A methionine on a helix late in the chain, followed closely by a leucine and two aspartates, was the most distinctive residue of the site, placing a flexible, oily side chain beside negative charge. It belonged to the target, a phage major capsid protein, of which the sequence here may be a single domain.

Target sequence: MEKLLDHTLQRQLADQNAKIDKLTALIEKMTVGQLVQTTPCQQILQPINAPSTVNNAPVTNTTIVVNAWDGDHRIGVELAHIMAAFAENAKLREYARLGDHELTDPEIAPPYVTELLMDLTKRAHATPEARNIYLNPRRADQALVHKNSGQWEVLPLAEATRLLFDGVAATIHRTTMSADERRQLPLEAQNALSIAGMLYDDEPEEYARRAKAPMMAHLENCRTTTIVET

The binder was a helical miniprotein of 85 residues.

Starting sequence: MTILERLLKYYGMESVEDAIEEILNAYDGKTFDIVNKYLDKVEEVLKRKPSEITPEELEEAKENLKYASSQVNKIKLLLREVAKL

Computed backbone of the complex, before any changes:
Amino acid sequence: MEKLLDHTLQRQLADQNAKIDKLTALIEKMTVGQLVQTTPCQQILQPINAPSTVNNAPVTNTTIVVNAWDGDHRIGVELAHIMAAFAENAKLREYARLGDHELTDPEIAPPYVTELLMDLTKRAHATPEARNIYLNPRRADQALVHKNSGQWEVLPLAEATRLLFDGVAATIHRTTMSADERRQLPLEAQNALSIAGMLYDDEPEEYARRAKAPMMAHLENCRTTTIVET
Amino acid sequence: MTILERLLKYYGMESVEDAIEEILNAYDGKTFDIVNKYLDKVEEVLKRKPSEITPEELEEAKENLKYASSQVNKIKLLLREVAKL
């Protein structure tokens, strides 16, 4: 009885997830169609004509930014990034092998969840065009974020980190709720991913706080590599 | 704290019996009737041409879809952890 009930409900959940995935894709398409003031991303790397006198501008005019901070795709984490993270990051493989009590233990789990959030952020920012956030060179506790308007605006680094991680968590949740996507991960990684998303949702400000130092280092590395590649 | 206990805290449930009741509501189709109501609202907006959809209608559709997704996620997580008991 319990196993039959579970099977029937899993089928209904899969059907609902498929419909949600379809509607999510349609909303994304409609969002792009309504943002008439959004400049189409150029296929070639052309300089963005931004005023070079703005001290808050983190890079030269040679960098094209494809993700807008105030859009629905603040950060472009994909299933492939999650698969690579668990395959390539030894700390995430270690997390995936923890027992259930360790996965949720407030003395054990937080460094692993922080590592997952940071690893996926770094992978999403791997190309300069995806980088819509940099440290404010004048104020270490502030970030500069690229808006749909083409302008760079100041935001507290903790708030920016929280907003990035909300985007990372959205992909984590979509992946764990899609049978087709989560099956591409080893079973232990599926469980760890689901629990990590849940732990983040419980205290997102705490994870943004924990990630302050590694986020600062990451954004400094982004600034350095973006400059060199231009 | 067990994973189930964290889920109970996360969803504001007082006991395992509350989680089981939520799962039974999903099995009876009550949860999916509600989810489908929200998904139908989203679908109604999205079948129109983009020029016919106001920004406010699109934001409402996004929120309705987020709500539907969260309800499905709740049931999946509760079912997975309750099945371990």

Every structure and effect described here was predicted by a model, and none was tested in the laboratory. A script made each candidate by swapping binder residues in the reference, meaning the best design up to that point. The first reference was the starting design, which could not be placed reliably on the target.

## Candidate 1: Y27R and A61K

Y27R replaced an aromatic residue on binder helix 2, and A61K a small one on helix 4. Neither original residue had dependable contacts. The predicted effect of this entry was neutral for binding. The added positive charges left the binder's placement uncertain, and the starting design remained the reference.

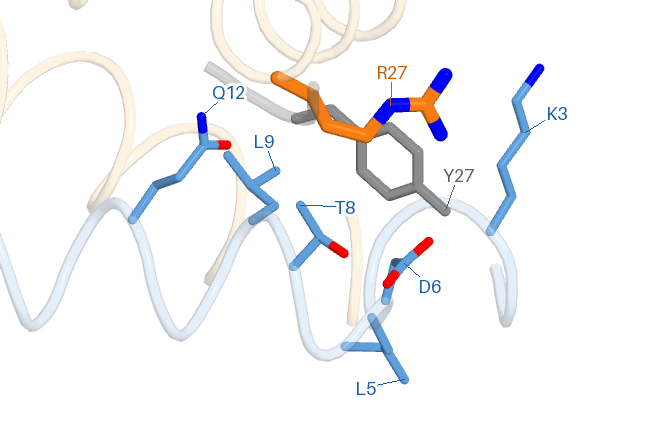
The binder's Y27R swap, with the old side chain in gray, the new one in orange, and target residues including K3, D6, T8 and L9 in blue. Here and below, any dashes link polar atoms that lie close in one sampled model; the text follows the consensus of the predictions, so the two can differ.

## Candidate 2: Y10V and S69A

Y10V on binder helix 1 and S69A on helix 4 each removed a hydroxyl group from a position with no known partners. On inspection, the pair did not move predicted binding to the target. No trustworthy arrangement emerged with the smaller, nonpolar side chains, and both were dropped.

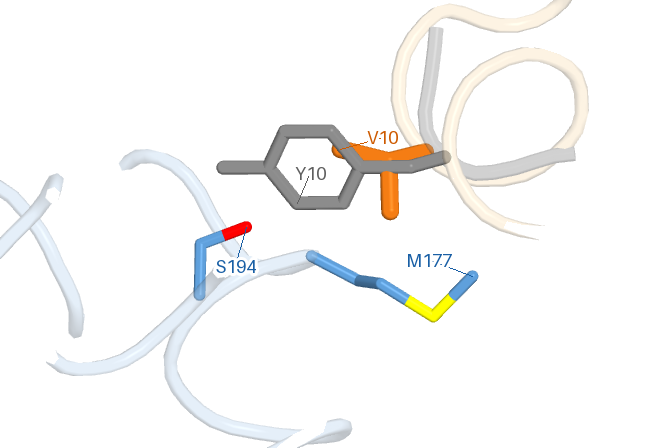
The binder's Y10V swap with target M177 and S194, the old binder overlaid on the new pose.

## Candidate 3: N73I and K76M

N73I and K76M made two polar positions on binder helix 4 hydrophobic; what the old residues touched was unknown. In summary, the prediction was a neutral change. Residues three apart lie on roughly the same face of a helix, so these could have formed an oily patch, but the docking stayed unresolved and neither was kept.

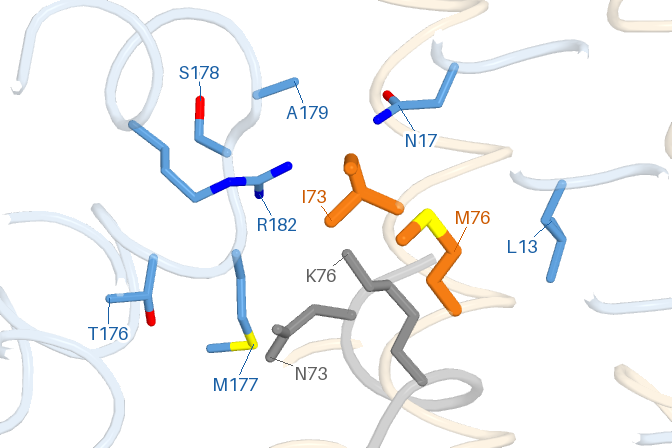
The binder's K76M and N73I swaps, with target residues including L13, T176, M177 and R182.

## Candidate 4: R6L and A26L

R6L and A26L put leucines on binder helices 1 and 2, again at positions without assignable contacts. The sequence containing them was predicted to bind about as tightly as the reference. There was still no reliable complex to interpret, and the starting design stayed in place.

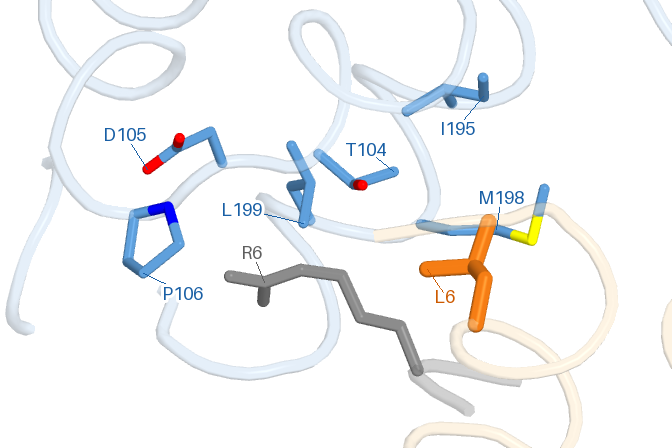
The binder's R6L swap, with target residues including T104, I195, M198 and L199.

## Candidate 5: I3K and L39K

I3K on binder helix 1 and L39K on helix 3 exchanged hydrophobic residues, whose partners were undetermined, for lysines. The computed effect on binding was neutral, and the swaps were set aside. Since neither design could be placed with confidence, the tie said little about what either position preferred.

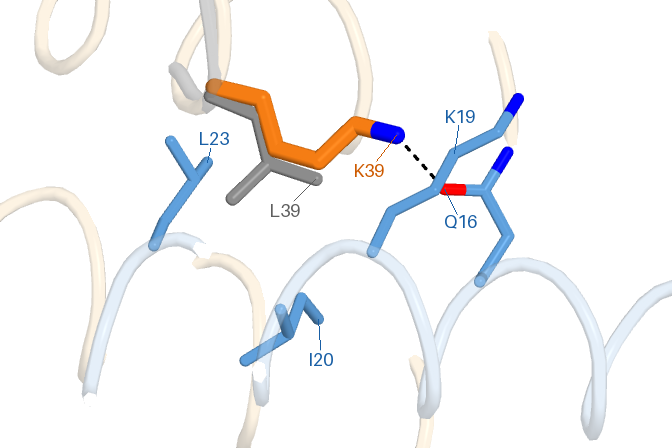
The binder's L39K swap with target Q16, K19, I20 and L23, the old binder overlaid on the new pose.

## Candidate 6: R6Y and K76M

R6Y on binder helix 1 and K76M on helix 4 replaced two positive residues that had no established contacts. The pair merited a look, because it improved predicted binding, and it became the reference.

The binder now had a credible placement. Its Y6 lay against target T104 and M198, while its M76 grazed target L13, T176 and R182. Tyrosine offers a flat ring for a methionine to rest on, plus a hydroxyl that here reached target D202. K76M had not helped alongside N73I, which hinted that the tyrosine mattered, but neither swap was tested alone.

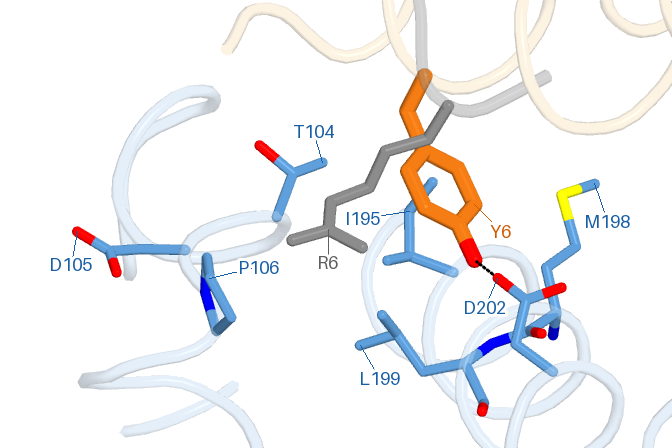
The binder's R6Y swap, with target residues including T104, M198, L199 and D202.

## Candidate 7: V72F and M76L

V72F and M76L both altered binder helix 4. V72 had rested on target Q16 and I20, and M76 had lightly touched target L13, T176 and R182. The prediction amounted to a setback, and the reference was retained.

The binder lost its reliable placement. Phenylalanine may have been too bulky for the valine's space, or branched leucine may have lacked methionine's reach; the two effects could not be separated.

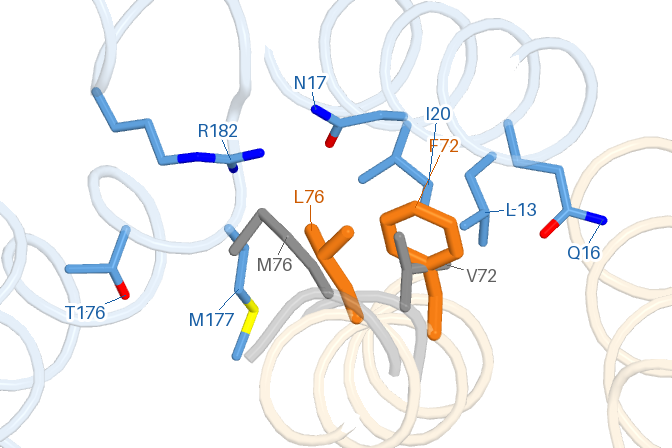
The binder's V72F and M76L swaps, with target residues including L13, Q16, I20 and R182.

## Candidate 8: L58Q

L58Q put an amide on binder helix 4 where leucine had leaned on target M30. The resulting sequence bound with essentially unchanged tightness in the model and was not adopted.

Binder Q58 still met target M30 and added a hydrogen bond to target T31. Such a bond replaces others made with water, which may explain why it brought no net gain.

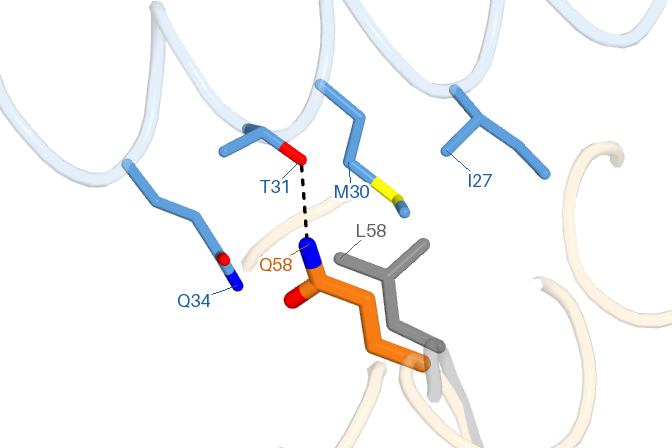
The binder's L58Q swap with target I27, M30, T31 and Q34.

## Candidate 9: L65A

L65A shortened a residue on binder helix 4 that had nestled among target I20, L23, T24 and I27. This entry was computed to be neutral for binding, so the leucine stayed.

The alanine only brushed target I20, T24 and I27, while binder V72 traded target Q16 for L13. That new hydrophobic contact may have offset the lost packing.

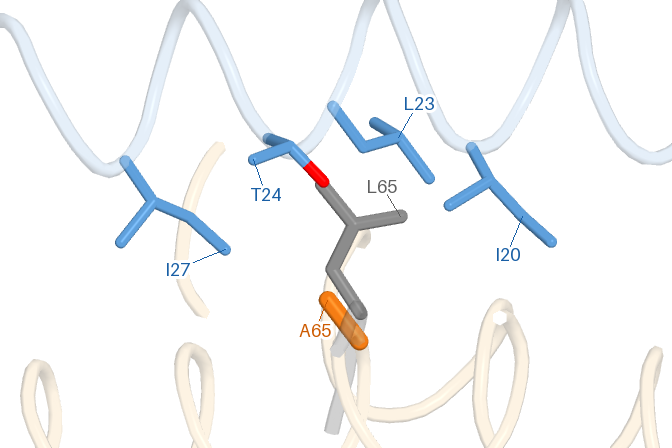
The binder's L65A swap with target I20, L23, T24 and I27.

## Candidate 10: I3L and M76K

I3L changed a residue on binder helix 1 that had contacted target D100, N191 and I195. M76K restored the lysine on helix 4, where methionine had skimmed target L13, T176 and R182. The pair was instructive because it impaired predicted binding, and it was discarded.

The docking became uncertain again. Lysine would plausibly be uncomfortable between the target's oily L13 and positive R182, although I3L could also have contributed.

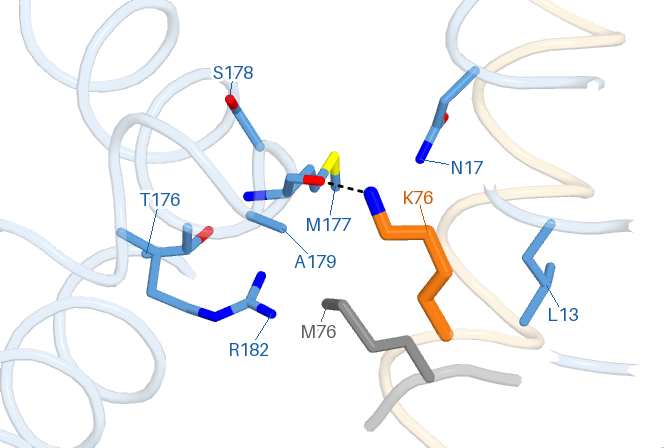
The binder's M76K swap, with target residues including L13, T176, M177 and R182.

## Candidate 11: L39F

L39F enlarged a residue on binder helix 3 that had sat against target K19, I20 and L23. The computed verdict was an improvement, and the swap joined the reference.

Binder F39 kept the same partners. Elsewhere, binder P50 gained contact with target G33 and Q34, and binder L65 lost target I20. As the only swap, L39F earned the credit. Its broad ring probably covered the hydrophobic side of the target helix more fully, including the carbon stem of K19.

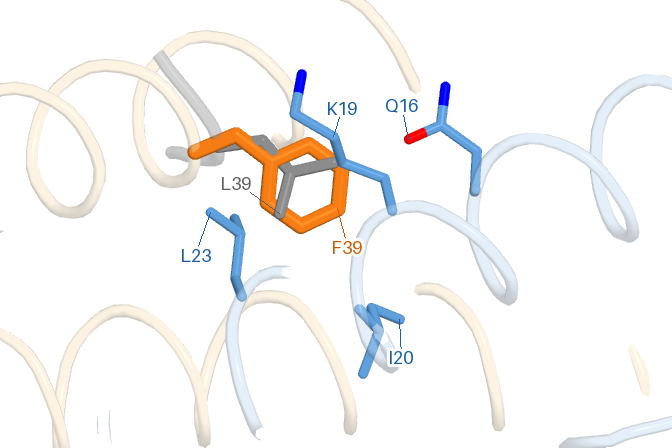
The binder's L39F swap with target Q16, K19, I20 and L23.

## Candidate 12: A61F

A61F placed a ring on binder helix 4 where alanine had only just reached target I27. The sequence carrying it was predicted to bind far more loosely and was rejected.

Despite its size, binder F61 still made only glancing contact with target I27. The salt bridge from binder E43 to target K19 disappeared, as did the contacts of binder P50 with target G33 and Q34. The ring may have disturbed how the binder's helices sat while adding little useful surface.

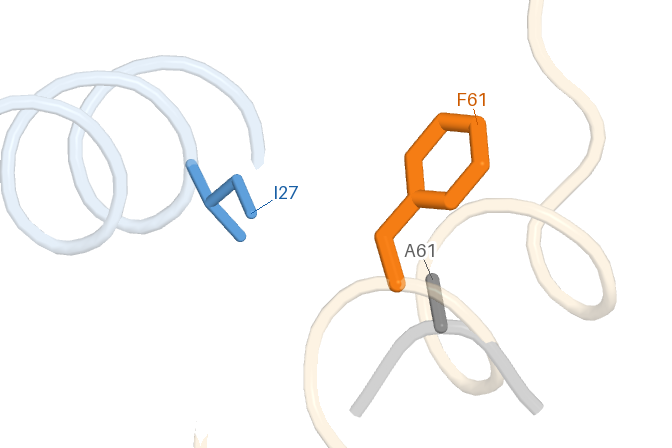
The binder's A61F swap with target I27.

## Candidate 13: P55W and L77K

P55W and L77K lay toward opposite ends of binder helix 4. P55 had grazed target Q34, and L77 had pressed against target M198. Their modelled effect was unfavorable for binding, and neither was carried forward.

Binder W55 met target Q34 more fully, K77 still reached target M198, and L65 regained target I20. However, binder Y6 lost its hydrogen bond to target D202, and P50 parted from target G33 and Q34. A charge beside the target methionine, or bulk near the binder's loop, could have been responsible.

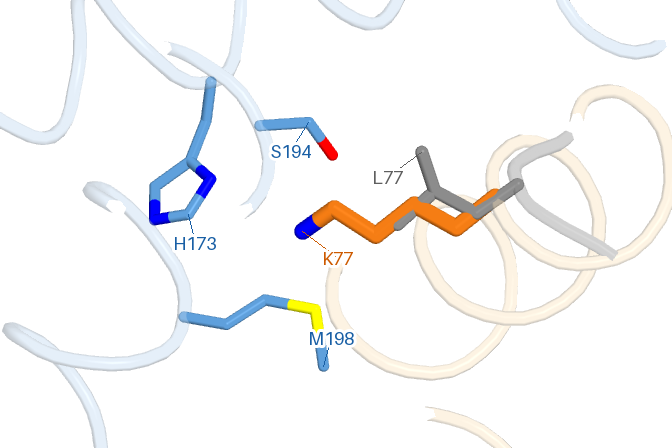
The binder's L77K swap with target H173, S194 and M198.

## Candidate 14: I3K and I23L

I3K replaced the isoleucine on binder helix 1 that had lain against target D100, N191 and I195. I23L reshaped one on helix 2 that had brushed target L4 and L9. This pair deserved attention, because it greatly improved predicted binding, and it became the reference.

Binder K3 kept contact with target D100 and I195 and hydrogen-bonded to target N191, while binder L23 settled on target L4. Binder Y6 gained a hydrogen bond to the backbone of target M198, Y10 shifted its packing from target D202 to D201, and L24 reached target K3. Binder E43 lost its salt bridge to target K19, suggesting that link was dispensable.

Lysine probably suited this mixed patch through its nonpolar stem and polar tip, and leucine may have fitted its own spot better. Neither was isolated: I3K had earlier made no difference alongside L39K, in a binder without a settled placement.

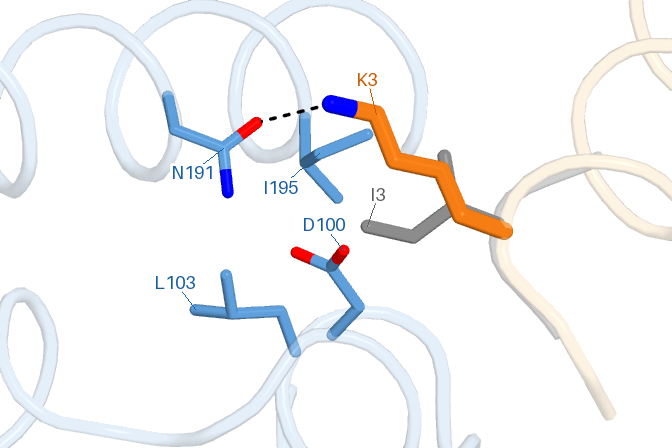
The binder's I3K swap with target D100, L103, N191 and I195.

## Candidate 15: N36Y and S69K

N36Y replaced a residue on binder helix 3 that had hydrogen-bonded to target Q16 and K19. S69K lengthened one on helix 4 that had been tucked against target I20 and M177. In sum, the prediction was a large setback, and the reference stood.

The binder shifted on the target. Its Y36 kept only the bond to target Q16, and its K69 only the contact with target I20. Binder M1 lost a backbone hydrogen bond to target T104, and binder K3 lost target D100 and N191. Renewed contacts from binder E43 to target K19 and from L65 to target I20 did not compensate. One or both larger side chains probably pushed the binder out of position.

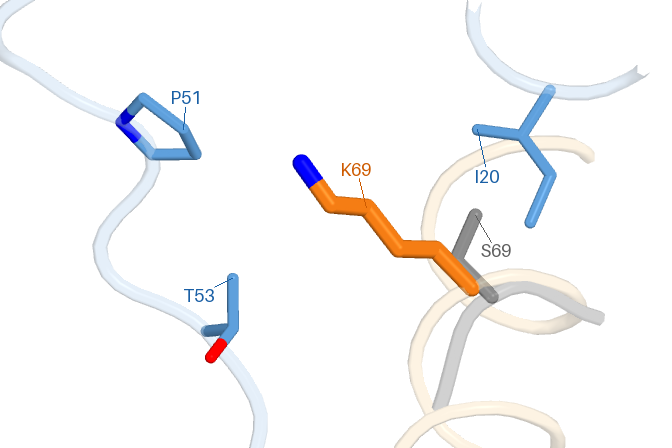
The binder's S69K swap with target I20, P51 and T53, the old binder overlaid on the new pose.

## The resulting design

Candidate 14 was the best overall, carrying I3K, R6Y, I23L, L39F and K76M. It was predicted to bind far better than the start, with a confidently modelled interface.

Final sequence: MTKLEYLLKYYGMESVEDAIEELLNAYDGKTFDIVNKYFDKVEEVLKRKPSEITPEELEEAKENLKYASSQVNKIMLLLREVAKL

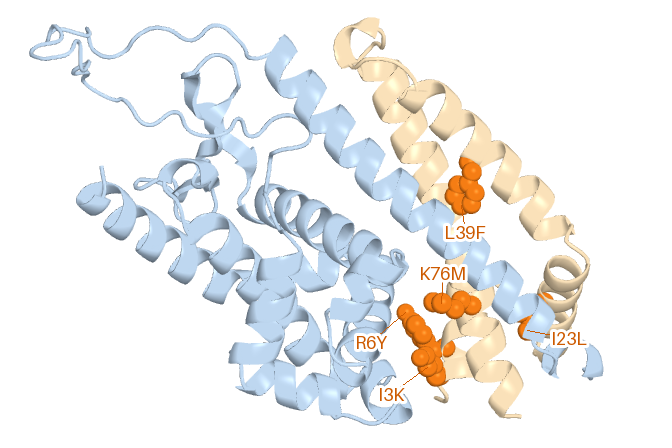
The whole final complex, with the target in pale blue, the binder in pale orange, and side chains that differ from the start as orange spheres.

The predictions favored a binder that covered two regions. Around target M198, binder Y6, L7 and Y10 supplied aromatic and aliphatic packing, with Y6 hydrogen-bonding to target D202 and Y10 to target D201. Nearby, a long side chain with a polar tip at binder position 3 reached target N191.

Along the target's N-terminal helix, they favored a mostly hydrophobic surface: binder L23 against target L4, F32 against target L9 and L13, F39 against target I20 and L23, and L46 against target I27 and M30. The ring at binder position 39 had the clearest individual support. Paired swaps pointed less firmly to methionine at 76, a compact hydrogen-bonding residue at 36, and small side chains at 69 and 72, while positions 58 and 65 tolerated the changes tried.

The predictions argued most directly against a bulky ring at binder position 61. With less certainty, they also disfavored large side chains at 36, 55, 69 and 72, and lysine at 76 or 77.